The target is a bacterial HTH arsR-type domain-containing protein.

Target sequence: MPNYEIEEISKIFKALSDPTRFKIFLLLNDRVSCVNAIVNFLQVSQPAVSQHLKILREAGLVKIEKRGYWVHYSSNKEKVEKFFEDFPALLKLKGVEKYVQKNK

Starting minibinder: DIEEIEEKIDEAEENIFNIIVEAAERFEYLKENLEEAEENEEFKEAYEEFLENGKELHEKFKELLEYWEELDELEEEEAEAEANQ

Predicted starting complex, target first:
């Protein structure tokens, strides 16, 4: 399903193309945090943080960890590492792959 | 020194974000023109630049992770030194 993978890649890029949302993504790649901690650290409103986390989660970049009444978020490290390490291979485009294989 | 590492982290984060935005724009172009890729010289150039963005992102993200590890080590050393005073 080539179009399916392309749309997933597009979703990831859109999720990371906001400066505040990118900082949230980086914070969660380093540590597990709840919404209130993110609000305090980045000084961004709680509704804005919640919306940013929804977008990141929908792109598969963060995961929810529920601990009692507190909802915590962490990075989906396997997907994040795969995206950044497999970046050139994510686009196995017909015809253009031959040009990449000739890469000197 | 903690301040030097924090400056390197800030710079790396800014560089990574700028590369992501650039790659995102190129990816949208590639996606919209995918069916004419083999016969389109502009597409081939954009594809090459997109792959270079990917290599840059990979290297800078590894670099950022190393800086974060270094910062954690320096903060542990400082905390230990304060506890011994």
């Amino acid at each position: 399903m080539p179009n399916y993978e392309i749309e997933e890649i597009s979703k990831i890029f859109k999720a990371l193309s906001d400066p505040t949302r990118f900082k949230i993504f980086l914070l969660l790649n380093d540590r597990v945090s709840c919404v209130n901690a993110i609000v305090n650290f980045l000084q961004v409103s709680q509704p804005a943080v919640s919306q940013h986390l929804k977008i990141l989660r929908e792109a598969g970049l963060v995961k929810i960890e529920k601990r009692g009444y507190w909802v915590h978020y962490s990075s989906n490290k396997e997907k994040v590492e795969k995206f950044f390490e497999d970046f050139p291979a994510l686009l196995k485009l017909k015809g253009v792959e031959k040009y990449v294989q000739k890469n000197k | 020194d903690i301040e030097e590492i924090e400056e390197k982290i800030d710079e790396a984060e800014e560089n990574i974000f700028n590369i992501i935005v650039e790659a995102a724009e190129r990816f949208e172009y590639l996606k919209e023109n995918l069916e004419e890729a083999e016969e389109n010289e502009e597409f081939k150039e954009a594809y090459e630049e997109f792959l270079e963005n990917g290599k840059e992102l990979h290297e800078k993200f590894k670099e950022l992770l190393e800086y974060w590890e270094e910062l954690d080590e320096l903060e542990e050393e400082e905390a230990e030194a304060e506890a011994n005073q």

All structures and binding outcomes here are computed predictions, with no experimental measurements behind them.

## Variant 1: F27E/F61L

In the starting design, the binder's F27 (helix 1) lay against target I6, I9, S10, F13 and L91, while its F61 (helix 2) touched target F84. Compared with this first running best, F27E/F61L produced far looser predicted binding. The variant could not be placed reliably on the target. A charge in a mostly hydrophobic patch may have been costly, but the two mutations were not separated.

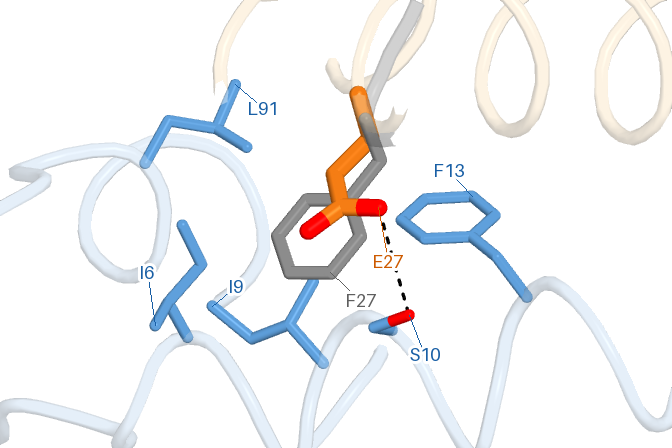
F27E beside target I6, I9, S10, F13 and L91, with the old side chain gray, the new one orange and target residues blue. Here and below, any dashes link polar atoms that lie close in one sampled model; the text counts only contacts that most of the models share.

## Variant 2: F27Y

F27Y added a hydroxyl to the same binder ring, which rested among target I6, I9, F13 and L91. It weakened the predicted interaction with the target. The binding geometry became uncertain, perhaps because a polar tip suited these nonpolar neighbors poorly.

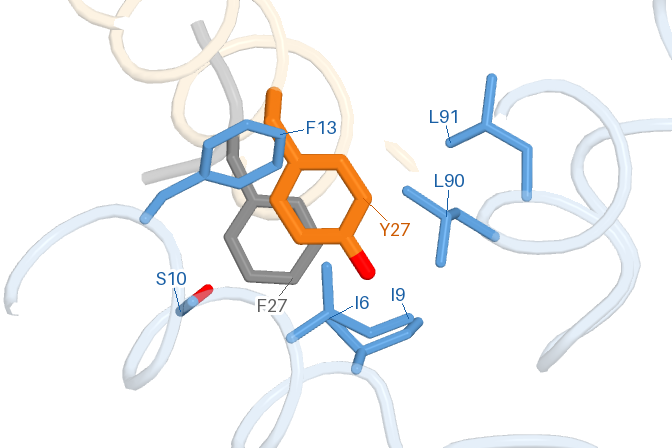
F27Y with target I6, I9, S10, F13, L90 and L91.

## Variant 3: F17K/Y47R

Binder F17 (helix 1) covered target S17, D18, P19 and F22. Binder Y47 (helix 2) touched target L91, V96 and V100 and hydrogen-bonded to the L91 backbone. F17K/Y47R was predicted to strongly disfavor complex formation. No dependable arrangement emerged, and either swap of an aromatic ring for a flexible, charged chain could have been responsible.

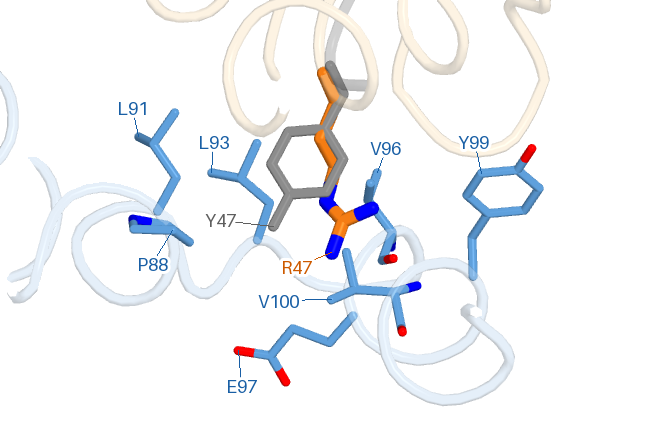
Y47R, laid onto the earlier design's pose, near target L91, V96 and V100.

## Variant 4: F17Q

F17Q replaced the binder ring over target P19 and F22 with a neutral amide. Swapped into the running best, it greatly impaired predicted binding. The complex was again poorly defined. Proline and phenylalanine both pair well with aromatic faces, which glutamine lacks.

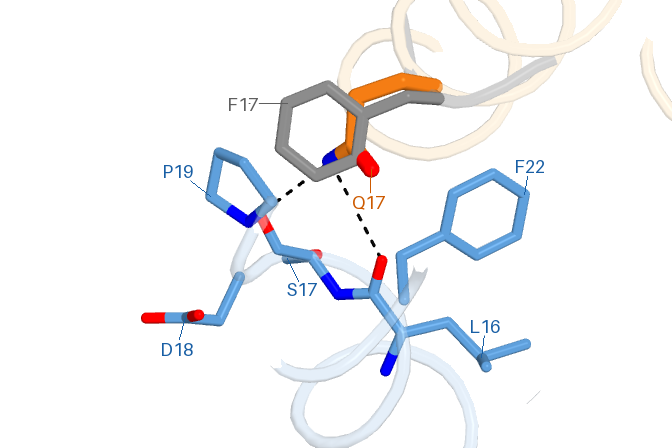
F17Q with target L16, S17, D18, P19 and F22.

## Variant 5: E13L/E28V

On binder helix 1, E13 leaned against target L26 and E28 hydrogen-bonded to target S10. When E13L/E28V was introduced, the modelled complex was much weaker. Its contacts could not be read with confidence. Valine cannot make that side-chain hydrogen bond, but its share of the loss was unknown.

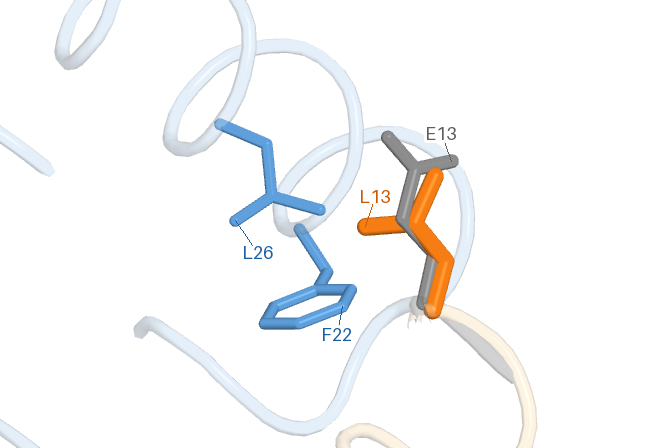
E13L, laid onto the earlier design's pose, near target F22 and L26.

## Variant 6: E13L

E13L alone changed the binder glutamate beside target L26. Relative to the running best, it gave far looser predicted binding, with no trustworthy placement. E28V was therefore not needed for a large loss. Leucine next to leucine looks reasonable, and the contacts did not explain the result.

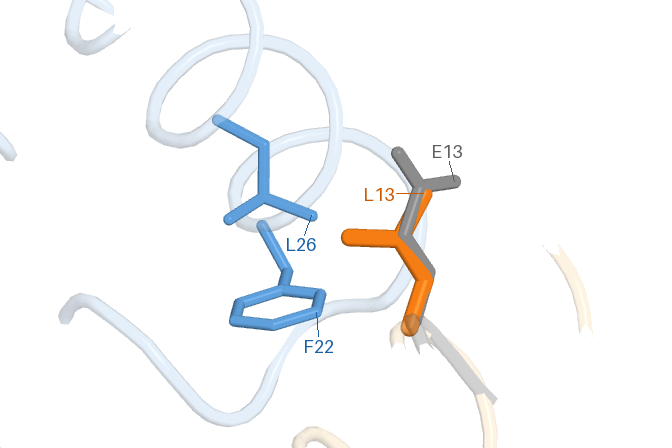
E13L, overlaid on the earlier design's pose, with target F22 and L26.

## Variant 7: V21H

Binder V21, on helix 1, only grazed target S17. V21H weakened the computed interaction and left the binder's position uncertain. A larger, more polar ring may have fitted poorly at this edge, though so light a contact offered little evidence.

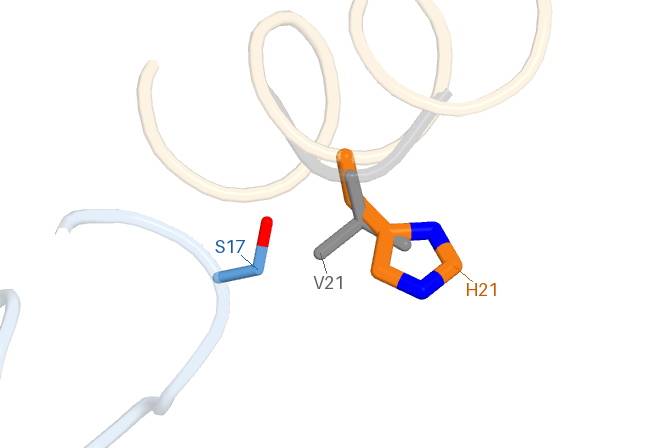
V21H beside target S17.

## Variant 8: E38I

Binder E38, in the loop between the helices, had no lasting contact with the target. E38I was predicted to disfavor complex formation, and no reliable complex was obtained. Lost contacts could not account for this. A branched hydrophobic residue may have suited the loop less well than a polar one.

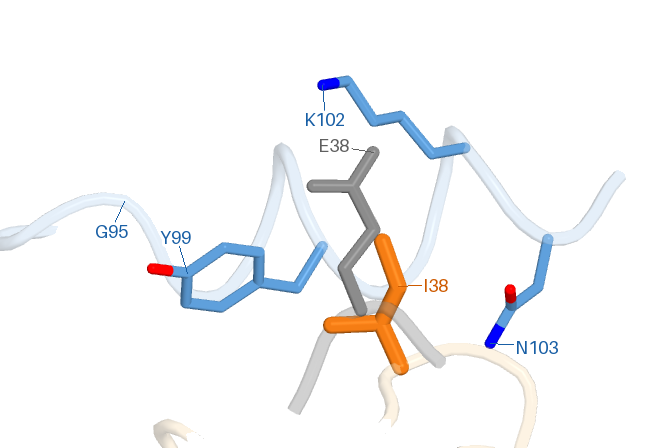
E38I with target G95, Y99, K102 and N103.

## Variant 9: F17V

F17V put a small hydrophobic residue in place of the binder ring spanning target S17, D18, P19 and F22. In the running best, the change severely impaired predicted binding. The binder found no well-defined position. Together with the lysine and glutamine variants, this suggested that the site needed a broad aromatic surface, beyond hydrophobicity alone.

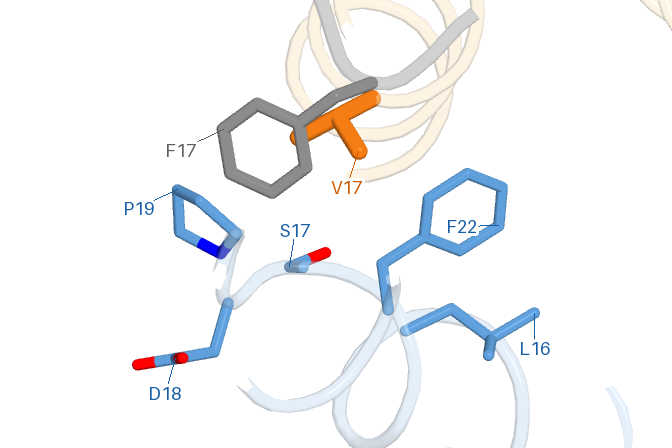
F17V with target L16, S17, D18, P19 and F22.

## Variant 10: L65F

Binder L65, on helix 2, just brushed target N29. With L65F introduced, the predicted complex was much tighter. The new ring lay against target K77 and E81, probably using the nonpolar stretches of their side chains, which leucine had not engaged.

Elsewhere, the backbone of binder A37 gained a hydrogen bond to target Y99, and binder H58 met target F84. Binder F27, K31 and L64 lost their contacts with target F13, E7 and L26, respectively, suggesting that the interface had resettled. L65F was carried forward as the running best.

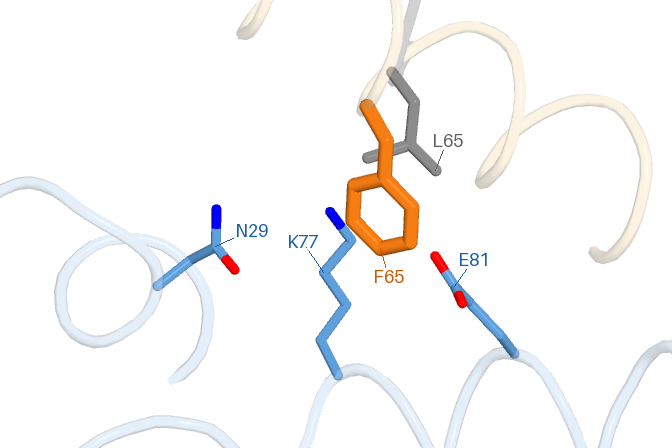
L65F with target N29, K77 and E81.

## Variant 11: E38N

In the new running best, binder loop residue E38 formed a salt bridge with target K98. E38N produced roughly equivalent predicted binding. Asparagine only skimmed target V100, and binder L34 lost contact with target L93. The salt bridge thus seemed dispensable. Unlike isoleucine, tested in the earlier background, asparagine kept the position polar. The mutation was not retained.

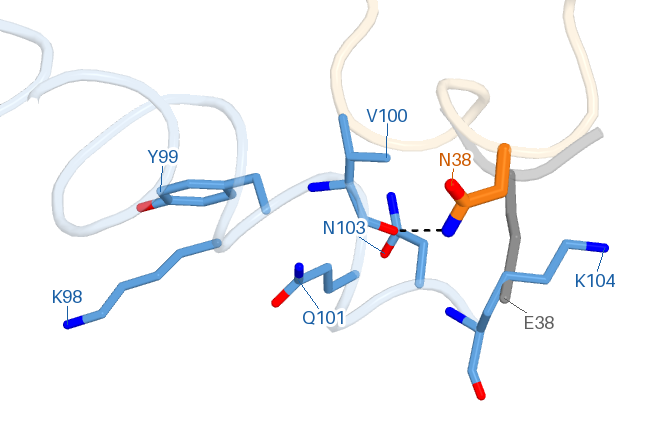
E38N with target K98, Y99 and V100.

## Variant 12: F27Y/W68Q

Binder F27 now touched target I6, I9 and S10, while binder W68 (helix 2) rested on target L26 and N29. F27Y/W68Q weakened the predicted interaction. Y27 kept the ring's contacts and hydrogen-bonded to the I6 backbone, and Q68 traded its packing for a hydrogen bond to N29. Binder L34 and A37 lost their links to target L93 and Y99. The new hydrogen bonds apparently did not compensate, consistent with the earlier loss from F27Y alone.

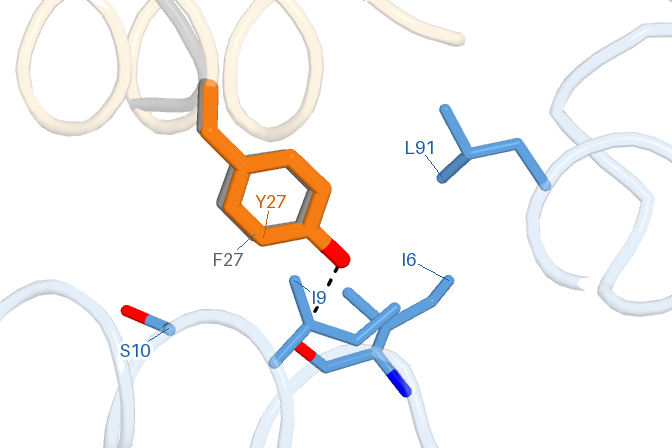
F27Y with target I6, I9, S10 and L91.

## Variant 13: L51I/W68Q

On binder helix 2, L51 touched target P88 and W68 touched target L26 and N29. L51I/W68Q likely left complex formation about unaffected. I51 met target L91 instead, Q68 again hydrogen-bonded to N29, and binder L34 lost target L93. Unless the mutations offset each other, both were tolerated, pointing to F27Y as the main liability in variant 12. Neither was kept.

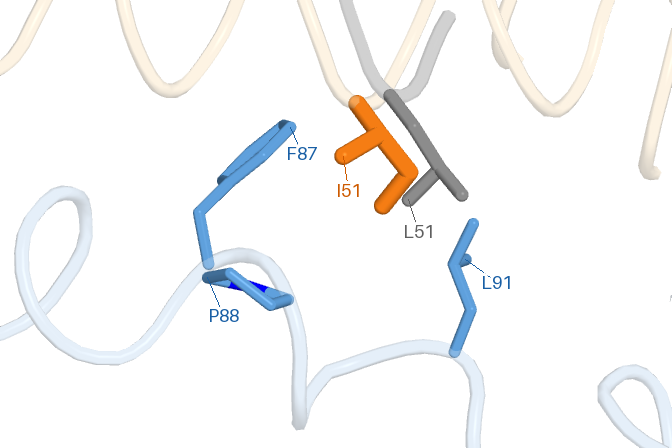
L51I with target F87, P88 and L91.

## Variant 14: L34F

Binder loop residue L34 sat against target L93. Swapped into the running best, L34F did not appreciably alter predicted binding. The ring met target Y99, while binder A37 lost its hydrogen bond to Y99 and binder L51 left target P88. Gains and losses may have cancelled, and leucine stayed.

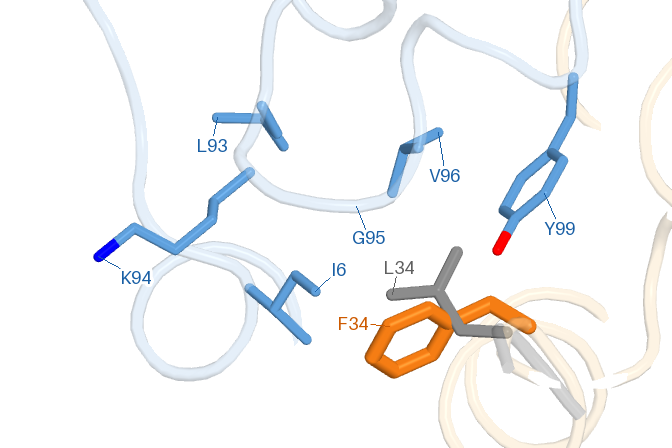
L34F with target L93, V96 and Y99.

## Variant 15: F27W/D72K

Binder F27 lay on target I6, I9 and S10, and binder D72 (helix 2) sat near the like-charged target D30. When F27W/D72K was introduced, the modelled complex was tighter. W27 preserved the packing and added a hydrogen bond to S10, while K72 made only glancing contact with D30. Binder L34, A37 and F43 lost contacts with target L93, Y99 and V96, respectively.

The larger ring, its hydrogen bond or relief of charge repulsion could each have helped, so neither mutation could be credited alone. Both joined L65F in the running best.

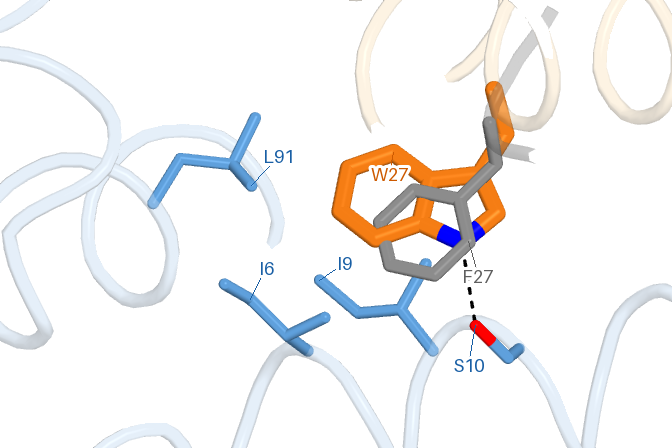
F27W with target I6, I9, S10 and L91.

## Variant 16: W27Y

Binder W27 contacted target I6, I9 and S10 and hydrogen-bonded to S10. Compared with the running best, W27Y produced far looser predicted binding. Tyrosine kept the packing, reached target F13 and hydrogen-bonded to the I6 backbone instead. Binder E28 gained a hydrogen bond to S10, but binder W68 lost target L26 and K77.

Satisfying the hydroxyl may have shifted the binder at the expense of distant contacts. Since K72 was unchanged, the predictions clearly preferred tryptophan to tyrosine here, and W27 stayed.

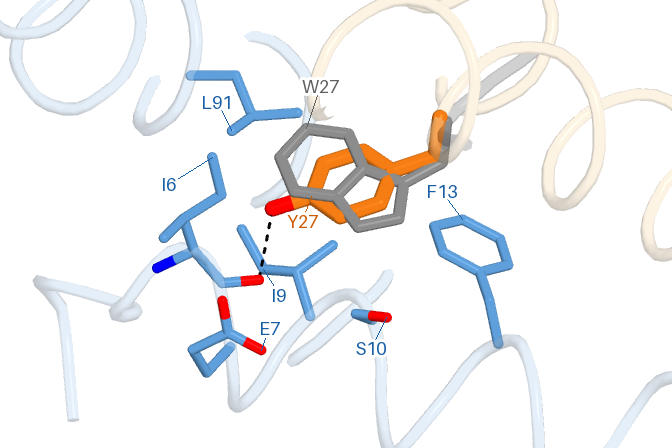
W27Y with target I6, I9, S10, F13 and L91.

## The final design and what the target wants

The best design overall was variant 15, carrying F27W/L65F/D72K, and it was predicted to bind far better than the start.

Final sequence: DIEEIEEKIDEAEENIFNIIVEAAERWEYLKENLEEAEENEEFKEAYEEFLENGKELHEKFKELFEYWEELKELEEEEAEAEANQ

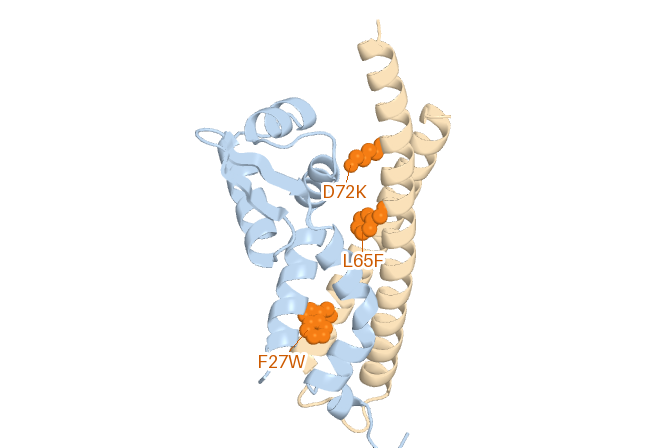
The final complex, with the target pale blue, the binder pale orange and side chains that differ from the start as orange spheres.

The predictions favor aromatic anchors on both binder helices: F17 over target P19 and F22, W27 against target I6, I9 and S10, and F65 along target K77, V80 and E81. Between them, binder I16, I20, A23, A24, Y47, F50, L57 and F61 covered hydrophobic surface that included target F13, F22, F84, F87, L91 and V96, although none was tested alone.

At the edges, the predictions favor keeping binder E13 and V21 and a polar residue at 38. Lysine at 72 avoids a like charge near target D30, though its separate benefit is unproven. Binder positions 34, 51 and 68 appeared more forgiving. The predictions argue against removing the ring at 17, placing tyrosine at 27, or introducing leucine at 13, histidine at 21 or isoleucine at 38.